# Shaping a nanobody against a bacterial DUF1844 protein

A tyrosine stands at the centre of a mostly helical site on the target, a bacterial DUF1844 domain-containing protein. Two loops of the starting nanobody rest against it, and a framework arginine hydrogen-bonds to it.

Target sequence: MVDEINEEKLFQILFLHLVYSFQNLAIMQLGKIVNPTTNKVEKDLVQAKNTIDILRMLREKTKGNLSKEESDLIEQVIYTLQLNYADEVEKESKENKESKESESTDEKQNS

Starting nanobody: QVQLQESGGGLVQPGGSLRLSCAASGTIYTPEAMGWYRQAPGKERELVASILYGILTSYAESVEGRFTISRDNVKNTLYLQMNSLKPEDTAMYYCRDEQFGSWGQGTQVTVSS

Computed backbone of the complex, before any changes:
């Protein structure tokens, strides 16, 4: 009985830790914090999307089995990460479009 | 980056109550650990209360039973409910993002007898 109560609390803590660990990985991959191993900002939007999808998978696989605290956290984490991901994708798209326009202008001048 | 702003400080009589708030702006994540610190004149800044994962709380012995730390994940706001205030609680109170070390500007709490 006591061990089962302690195990339930332990598993809540471990679930929260897991969600925060993936959030930390995703914000690093979004370029929002330095990589603590390299001390450099290392943006990788492909990896960021995969990390967010791992969280979405975790939410789906645990649906109906989460406490309010667990559910509130994973929902908030996914929501915030998705917004930041969309913003970074838009920034990258604008940068690529601007580069293509500059290259086209240079080619017209040379020709 | 993340900017933390405390509020809710003020002057209060012994035995009174105050509720401090710490709002985060520019936040792109939910901090896993946050804390309240205080610094009285001429003293070192000391940890008053901490919260991990929004549920695991810890308190300095001097405030245990009188202060309650909590966090609203939706508003991304940290709170400190301070009850049964004593003159020795007089200090500048700061919130901190323990994950990345960001500090607020502080809010003054003065308990005068």
């Amino acid at each position: 009985m006591v061990d089962e109560i302690n195990e339930e609390k332990l598993f809540q803590i471990l679930f929260l830790h897991l969600v925060y660990s993936f959030q930390n990985l995703a914000i690093m991959q979004l370029g929002k914090i330095v990589n603590p191993t390299t001390n450099k900002v290392e943006k990788d939007l492909v990896q960021a999307k995969n990390t967010i999808d791992i969280l979405r998978m975790l939410r789906e696989k645990t649906k109906g089995n989460l406490s309010k605290e667990e559910s509130d956290l994973i929902e908030q984490v996914i929501y915030t990460l998705q917004l930041n991901y969309a913003d970074e994708v838009e920034k990258e798209s604008k940068e690529n479009k601007e580069s293509k326009e500059s290259e086209s202008t240079d080619e017209k001048q040379n020709s | 980056q993340v900017q933390l702003q405390e509020s809710g400080g003020g002057l209060v009589q012994p035995g009174g109550s105050l509720r401090l708030s710490c709002a985060a702006s520019g936040t792109i994540y939910t901090p896993e650990a946050m804390g309240w610190y205080r610094q009285a004149p001429g003293k070192e800044r000391e940890l008053v209360a901490s919260i991990l994962y929004g549920i695991l709380t810890s308190y300095a012995e001097s405030v245990e039973g009188r202060f309650t730390i909590s966090r609203d994940n939706v508003k991304n706001t940290l709170y400190l409910q301070m009850n049964s205030l004593k003159p020795e609680d007089t200090a500048m109170y700061y919130c901190r993002d323990e994950q990345f070390g960001s500090w607020g500007q502080g809010t003054q709490v003065t308990v005068s007898s």

That tyrosine is target Tyr20; numbering runs sequentially along each chain, without an antibody scheme. All structures and outcomes here are computed, and none is measured in a laboratory. Each step makes substitutions in the parent, the best binder so far.

## 1. I55V

Binder Ile55, in CDR2, touches target Gln12 and Leu16. What happens with the shorter valine?

Prediction: Affinity is expected to stay about level, and the parent stays. Val55 loses Gln12 but keeps Leu16, which may be the more important partner.

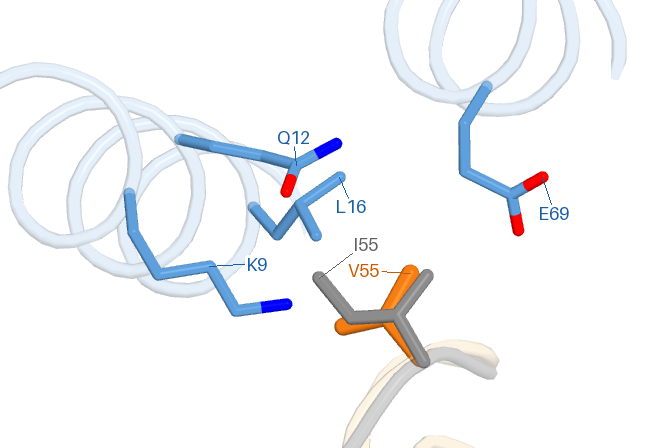
I55V near target Gln12 and Leu16, with the old side chain gray, the new one orange and target residues blue. In every panel, a dashed line is a polar contact in that particular model; the text goes by what most predictions agree on, which may be fewer bonds.

## 2. P31I

Binder Pro31, in CDR1, only grazes target Tyr20. How does isoleucine fare?

Prediction: It underperforms badly in silico, with no reliable bound arrangement. Proline restricts the backbone, so it may shape the loop despite touching little.

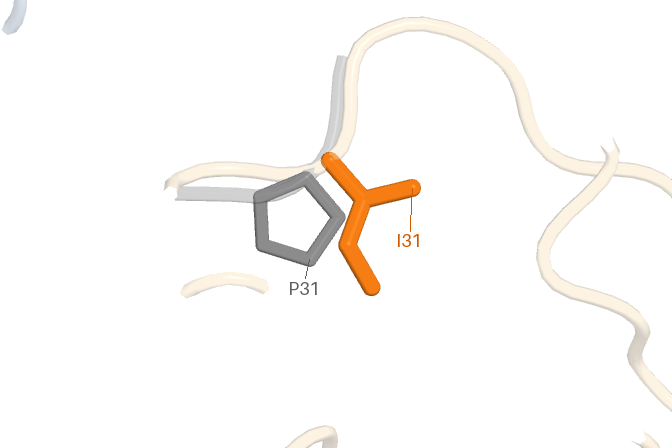
P31I, with no target residue close enough to be drawn.

## 3. E32L and Y53W

Binder Glu32 touches target Tyr20 and hydrogen-bonds to Asn24. Binder Tyr53 lies against target Ile13, Leu16, His17 and Tyr20, hydrogen-bonding to His17. What do leucine and tryptophan do?

Prediction: Predicted affinity decreases sharply, and the binder's placement becomes uncertain. Tryptophan may be too bulky, but either substitution could be responsible.

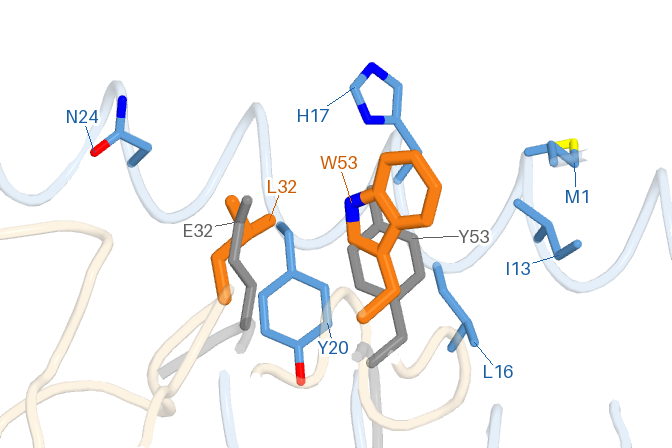
E32L and Y53W near target His17, Tyr20 and Asn24.

## 4. E32P, I55L and F100L

Binder Glu32 meets target Tyr20 and Asn24, binder Ile55 meets Gln12 and Leu16, and CDR3's Phe100 covers target Ile27 and Ile33. What if all three change?

Prediction: The variant outperforms the parent in silico and replaces it. Pro32 keeps Tyr20 without the Asn24 bond, Leu55 adds target Lys9, and Leu100 only brushes Ile33. Binder Val74 gains target Asp72, while binder Ile28 loses target Asn84. Proline might stiffen CDR1, though this step isolates no substitution.

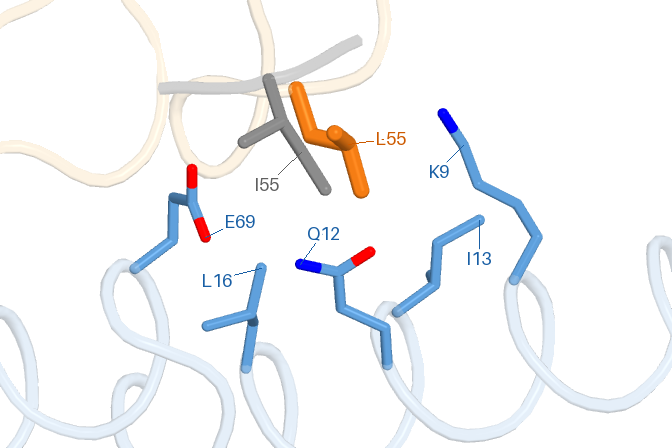
I55L near target Lys9, Gln12 and Leu16.

## 5. P31T, Y53F and L55P

Binder Pro31 skims target Tyr20, binder Tyr53 bonds to target His17, and binder Leu55 touches target Lys9, Gln12 and Leu16. How do threonine, phenylalanine and proline compare?

Prediction: This variant is predicted to bind much more weakly, and no dependable complex emerges. Losing the tyrosine hydroxyl or reshaping either loop could explain it.

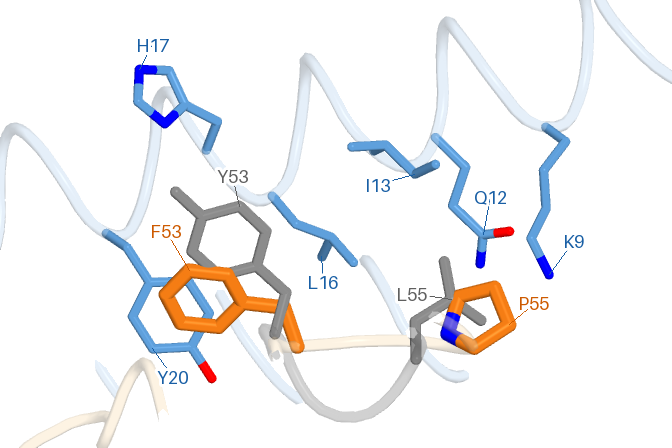
Y53F and L55P laid onto the parent's pose, near target Gln12, Leu16 and His17.

## 6. L55I

Binder Leu55 sits against target Lys9, Gln12 and Leu16. What does returning to isoleucine do?

Prediction: Predicted affinity increases, making this the parent. Ile55 trades Lys9 for target Glu69, and its branch close to the backbone may fit better. The gain in step 4 therefore probably comes from E32P, F100L or both.

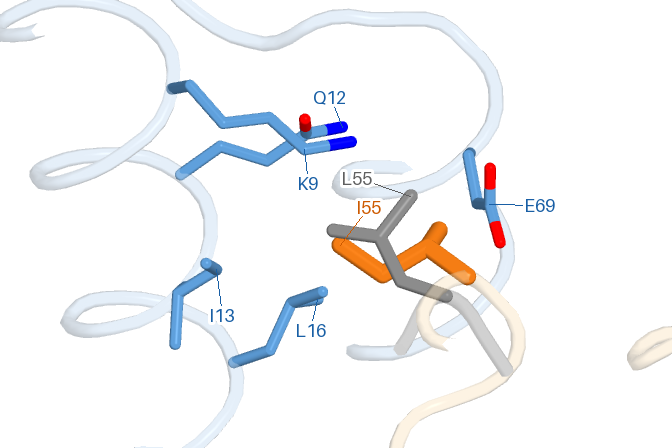
L55I near target Gln12, Leu16 and Glu69.

## 7. I28A and Q99S

Binder Ile28, in CDR1, leans on target Lys32, and CDR3's Gln99 hydrogen-bonds to target Asn24. What follows from shortening both?

Prediction: The pair underperforms by a wide margin in silico. Ala28 only brushes target Thr80 and Asn84, and Ser99 has no lasting contact. Lost reach at either position is a likely cause.

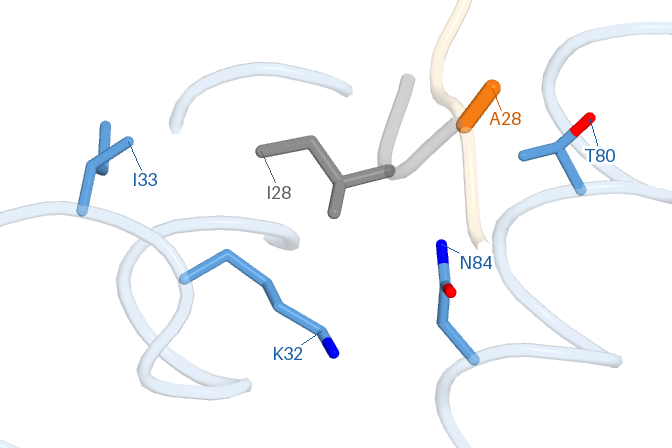
I28A near target Lys32, Thr80 and Asn84.

## 8. T30D and P31W

Binder Thr30 touches target Tyr20 and Leu73, and its backbone bonds to target Gln23. Neighbouring Pro31 grazes Tyr20. How do aspartate and tryptophan fare?

Prediction: Much weaker binding is predicted, with no trustworthy placement. A charge beside nonpolar Leu73 may be costly, although step 2 suggests that replacing Pro31 could suffice.

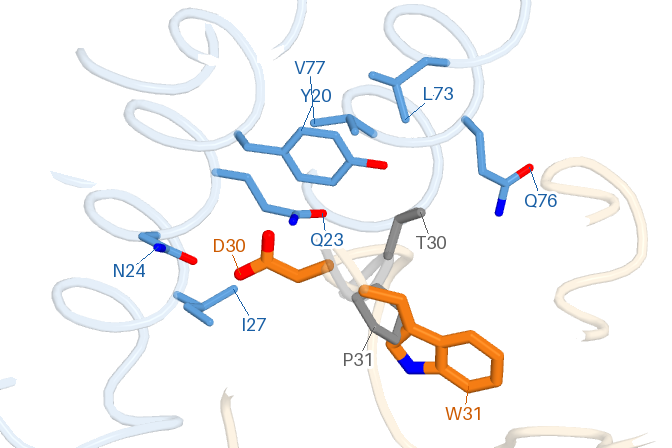
T30D and P31W laid onto the parent's pose, near target Tyr20, Gln23 and Leu73.

## 9. T30F, Y53Q and I55Y

Binder Thr30 and Tyr53 both touch target Tyr20, while binder Ile55 meets target Gln12, Leu16 and Glu69. What if one ring goes and two arrive?

Prediction: Predicted affinity decreases steeply, leaving no reliable contacts to inspect. The new rings may crowd the helices, or glutamine may lack the flat surface that tyrosine supplies.

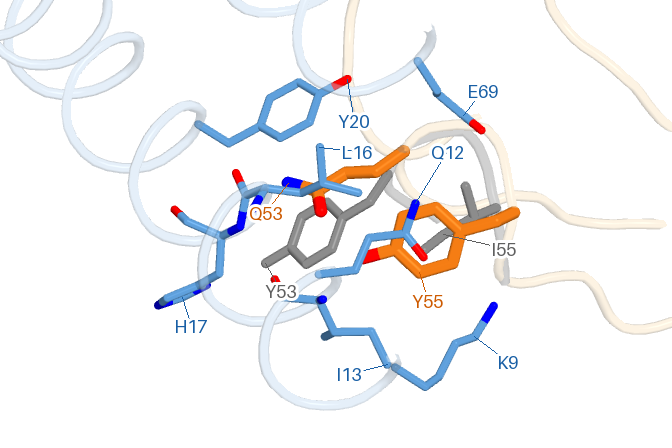
Y53Q and I55Y laid onto the parent's pose, near target Leu16, His17 and Glu69.

## 10. I55S

Binder Ile55 rests on target Gln12, Leu16 and Glu69. What does a small polar side chain do here?

Prediction: Serine greatly underperforms in silico, and the binder finds no convincing position. Since valine is tolerated in step 1, nonpolar cover for Leu16 probably matters.

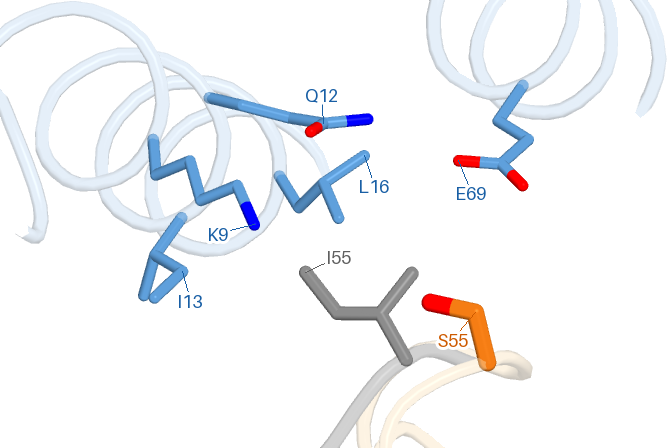
I55S near target Gln12, Leu16 and Glu69.

## 11. Y53N and I55E

Binder Tyr53 and Ile55 share target Leu16, and also meet target His17 and Glu69 respectively. How do asparagine and glutamate compare?

Prediction: The variant is predicted to bind far more weakly, with its placement unresolved. Both substitutions remove nonpolar surface, and Glu55 may also repel Glu69.

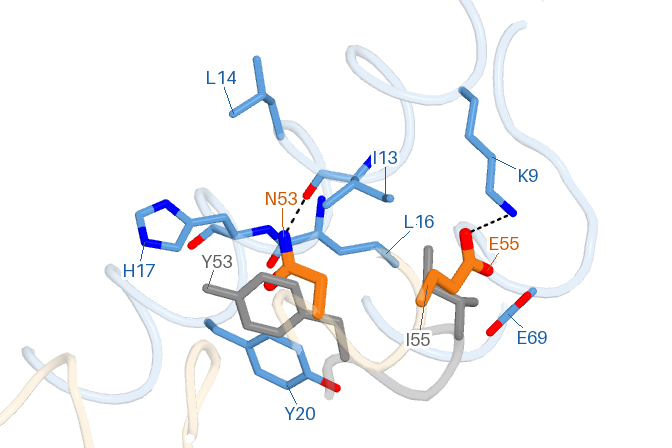
Y53N and I55E near target Leu16, His17 and Glu69.

## 12. T30S, P32L and Y53F

Binder Thr30, Pro32 and Tyr53 all touch target Tyr20, and Tyr53 bonds to target His17. What is the effect of changing them together?

Prediction: A large decrease in predicted affinity follows, without a credible complex. Y53F also appears in step 5 and Leu32 in step 3, so both are suspects, but neither is tested alone.

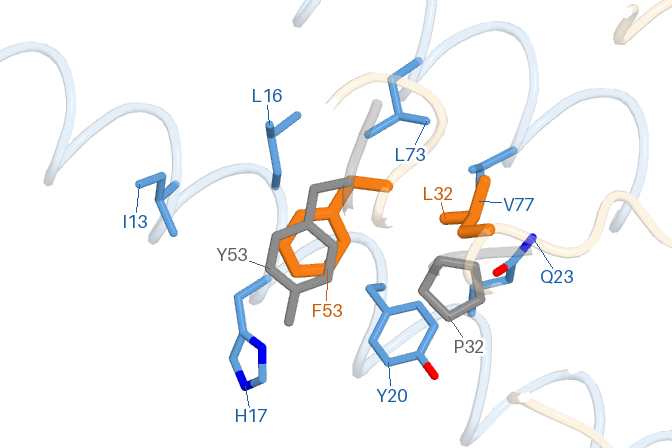
P32L and Y53F near target His17, Tyr20 and Gln23.

## 13. I55F

Binder Ile55 contacts target Gln12, Leu16 and Glu69. How does a larger nonpolar residue fare?

Prediction: Phenylalanine underperforms heavily in silico. It keeps Gln12 and Leu16 but loses Glu69, and binder Val74 leaves target Asp72. The ring may push this edge of the binder away.

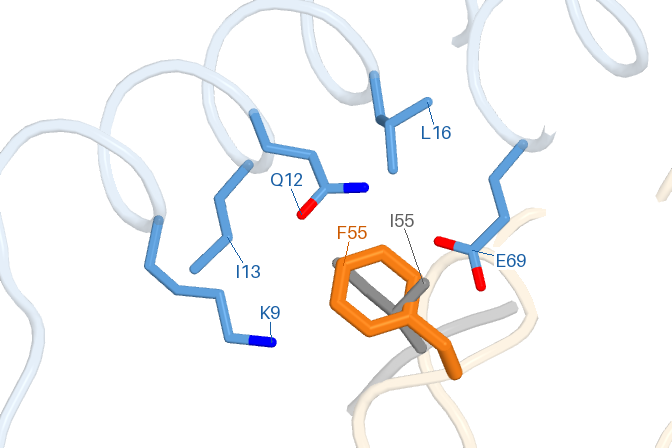
I55F near target Gln12, Leu16 and Glu69.

## 14. T30I and S58K

Binder Thr30 touches target Tyr20 and Leu73, with a backbone bond to Gln23. Binder Ser58, in CDR2, has no stable target contact. What do isoleucine and lysine bring?

Prediction: This variant is predicted to bind more tightly and becomes the parent. Ile30 keeps threonine's contacts and adds target Gln76 and Val77. New hydrogen bonds join binder Ile28's backbone to target Asn84, and binder Asn73 to target Glu69. Lys58 makes no steady contact, so fuller nonpolar packing by Ile30 is plausible, but the two substitutions are not separated.

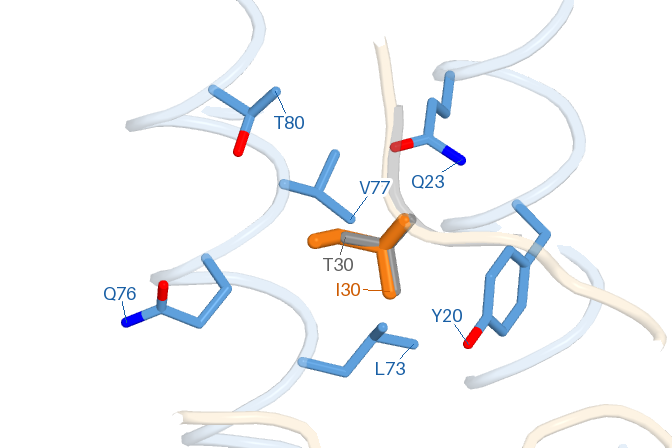
T30I near target Tyr20, Leu73, Gln76 and Val77.

## 15. T27I

Binder Thr27, in CDR1, lightly touches target Asn84. What does isoleucine change?

Prediction: It roughly matches the parent in silico and is not kept. It grazes target Thr80 and Asn84, while binder Ile28 loses its backbone bond to Asn84. The position seems peripheral.

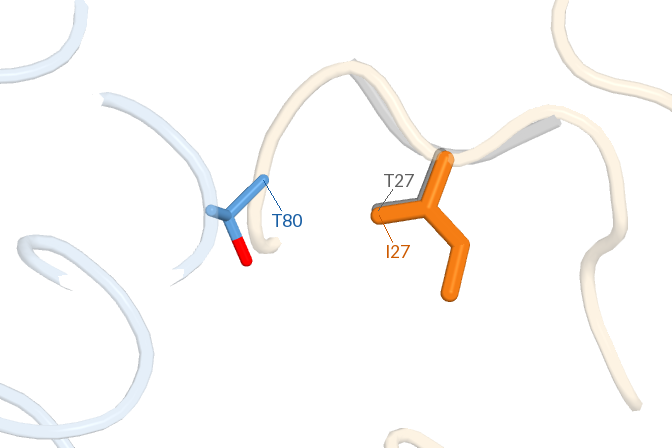
T27I near target Thr80.

## 16. Y29F

Binder Tyr29, in CDR1, lies against target Gln23 and Ile27. What happens without its hydroxyl?

Prediction: Predicted affinity decreases greatly. Phe29 keeps Ile27 but leaves Gln23 for target Lys32, Leu81 and Asn84, while binder Ile28 loses Lys32 and Asn84. The shifted ring may displace its neighbour, though the contacts do not explain the hydroxyl's role.

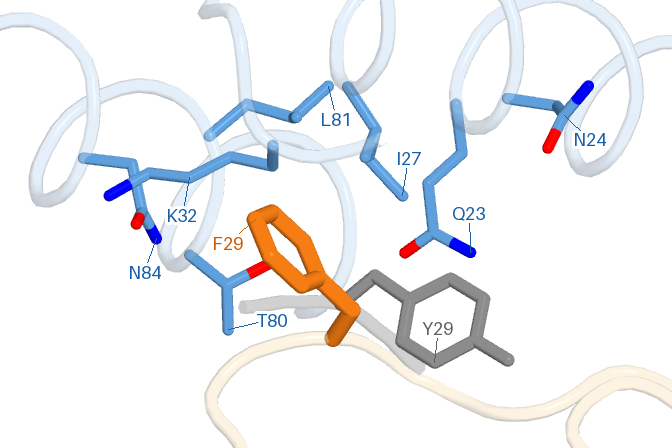
Y29F near target Gln23, Ile27, Lys32 and Asn84.

## 17. L56I

Binder Leu56, in CDR2, touches target Ile13. Does the position of its branch matter?

Prediction: Predicted affinity is about unchanged, so Leu56 stays. Ile56 also touches Ile13, suggesting that either shape serves.

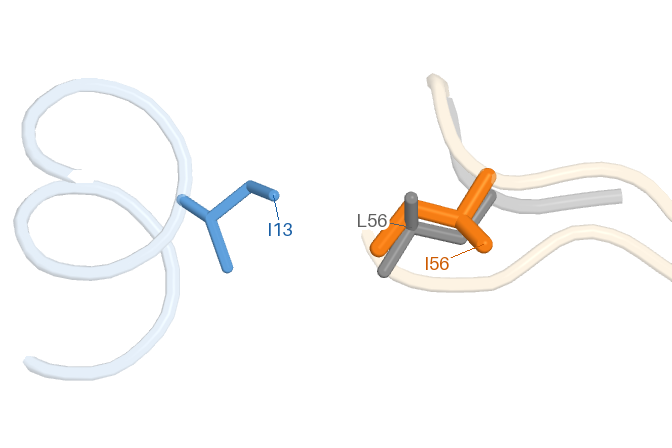
L56I near target Ile13.

## 18. Y53R and G54N

Binder Tyr53 covers target Leu16, His17 and Tyr20, and binder Gly54 skims target Glu69. How do arginine and asparagine fare?

Prediction: The pair underperforms severely in silico, with no secure placement. Arginine may substitute poorly for the ring, or the CDR2 turn may need glycine's flexibility.

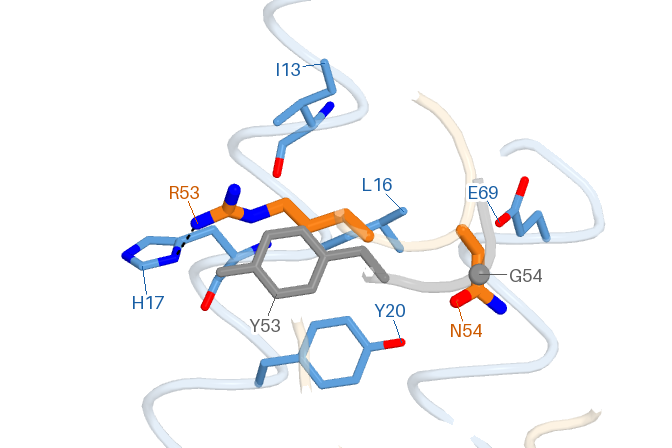
Y53R and G54N near target His17, Tyr20 and Glu69.

## The resulting design

The best design comes from step 14. It carries T30I, E32P, S58K and F100L, far outperforms the starting nanobody in silico, and has a confidently modelled interface.

Final sequence: QVQLQESGGGLVQPGGSLRLSCAASGTIYIPPAMGWYRQAPGKERELVASILYGILTKYAESVEGRFTISRDNVKNTLYLQMNSLKPEDTAMYYCRDEQLGSWGQGTQVTVSS

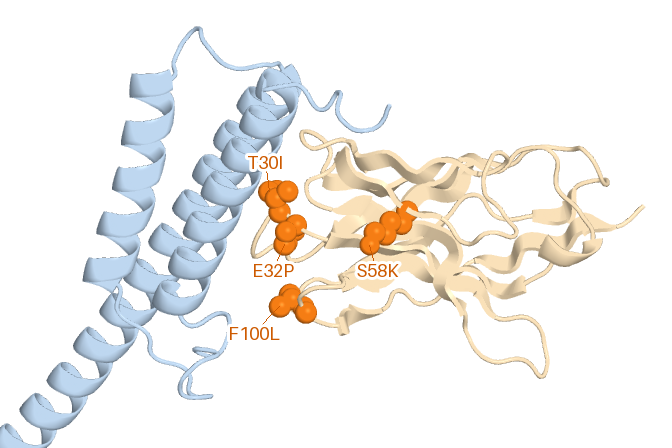
The final complex, with the target pale blue, the binder pale orange and side chains that differ from the start as orange spheres.

## What this target wants

In CDR1, the predictions favor Ile28 against target Lys32, Tyr29 with its hydroxyl intact, and proline at 31. The best design also fits nonpolar Ile30 among target Tyr20, Leu73 and Val77, with binder Pro32 against Tyr20, although both arrive alongside other substitutions.

In CDR2, they favor a compact, nonpolar, beta-branched residue at 55 over target Leu16, and leucine or isoleucine at 56 against target Ile13. Binder Tyr53 offers both a ring and a hydrogen bond to target His17. Every variant lacking it underperforms in silico, though none changes it alone.

Hydrogen bonds from binder Arg71, Asn73 and Gln99 to target Tyr20, Glu69 and Asn24, respectively, complete the modelled interface. The predictions argue against small polar or aromatic residues at binder position 55, shortening Ile28 and Gln99 together, and assuming that a residue with little contact, such as Pro31, is free to change.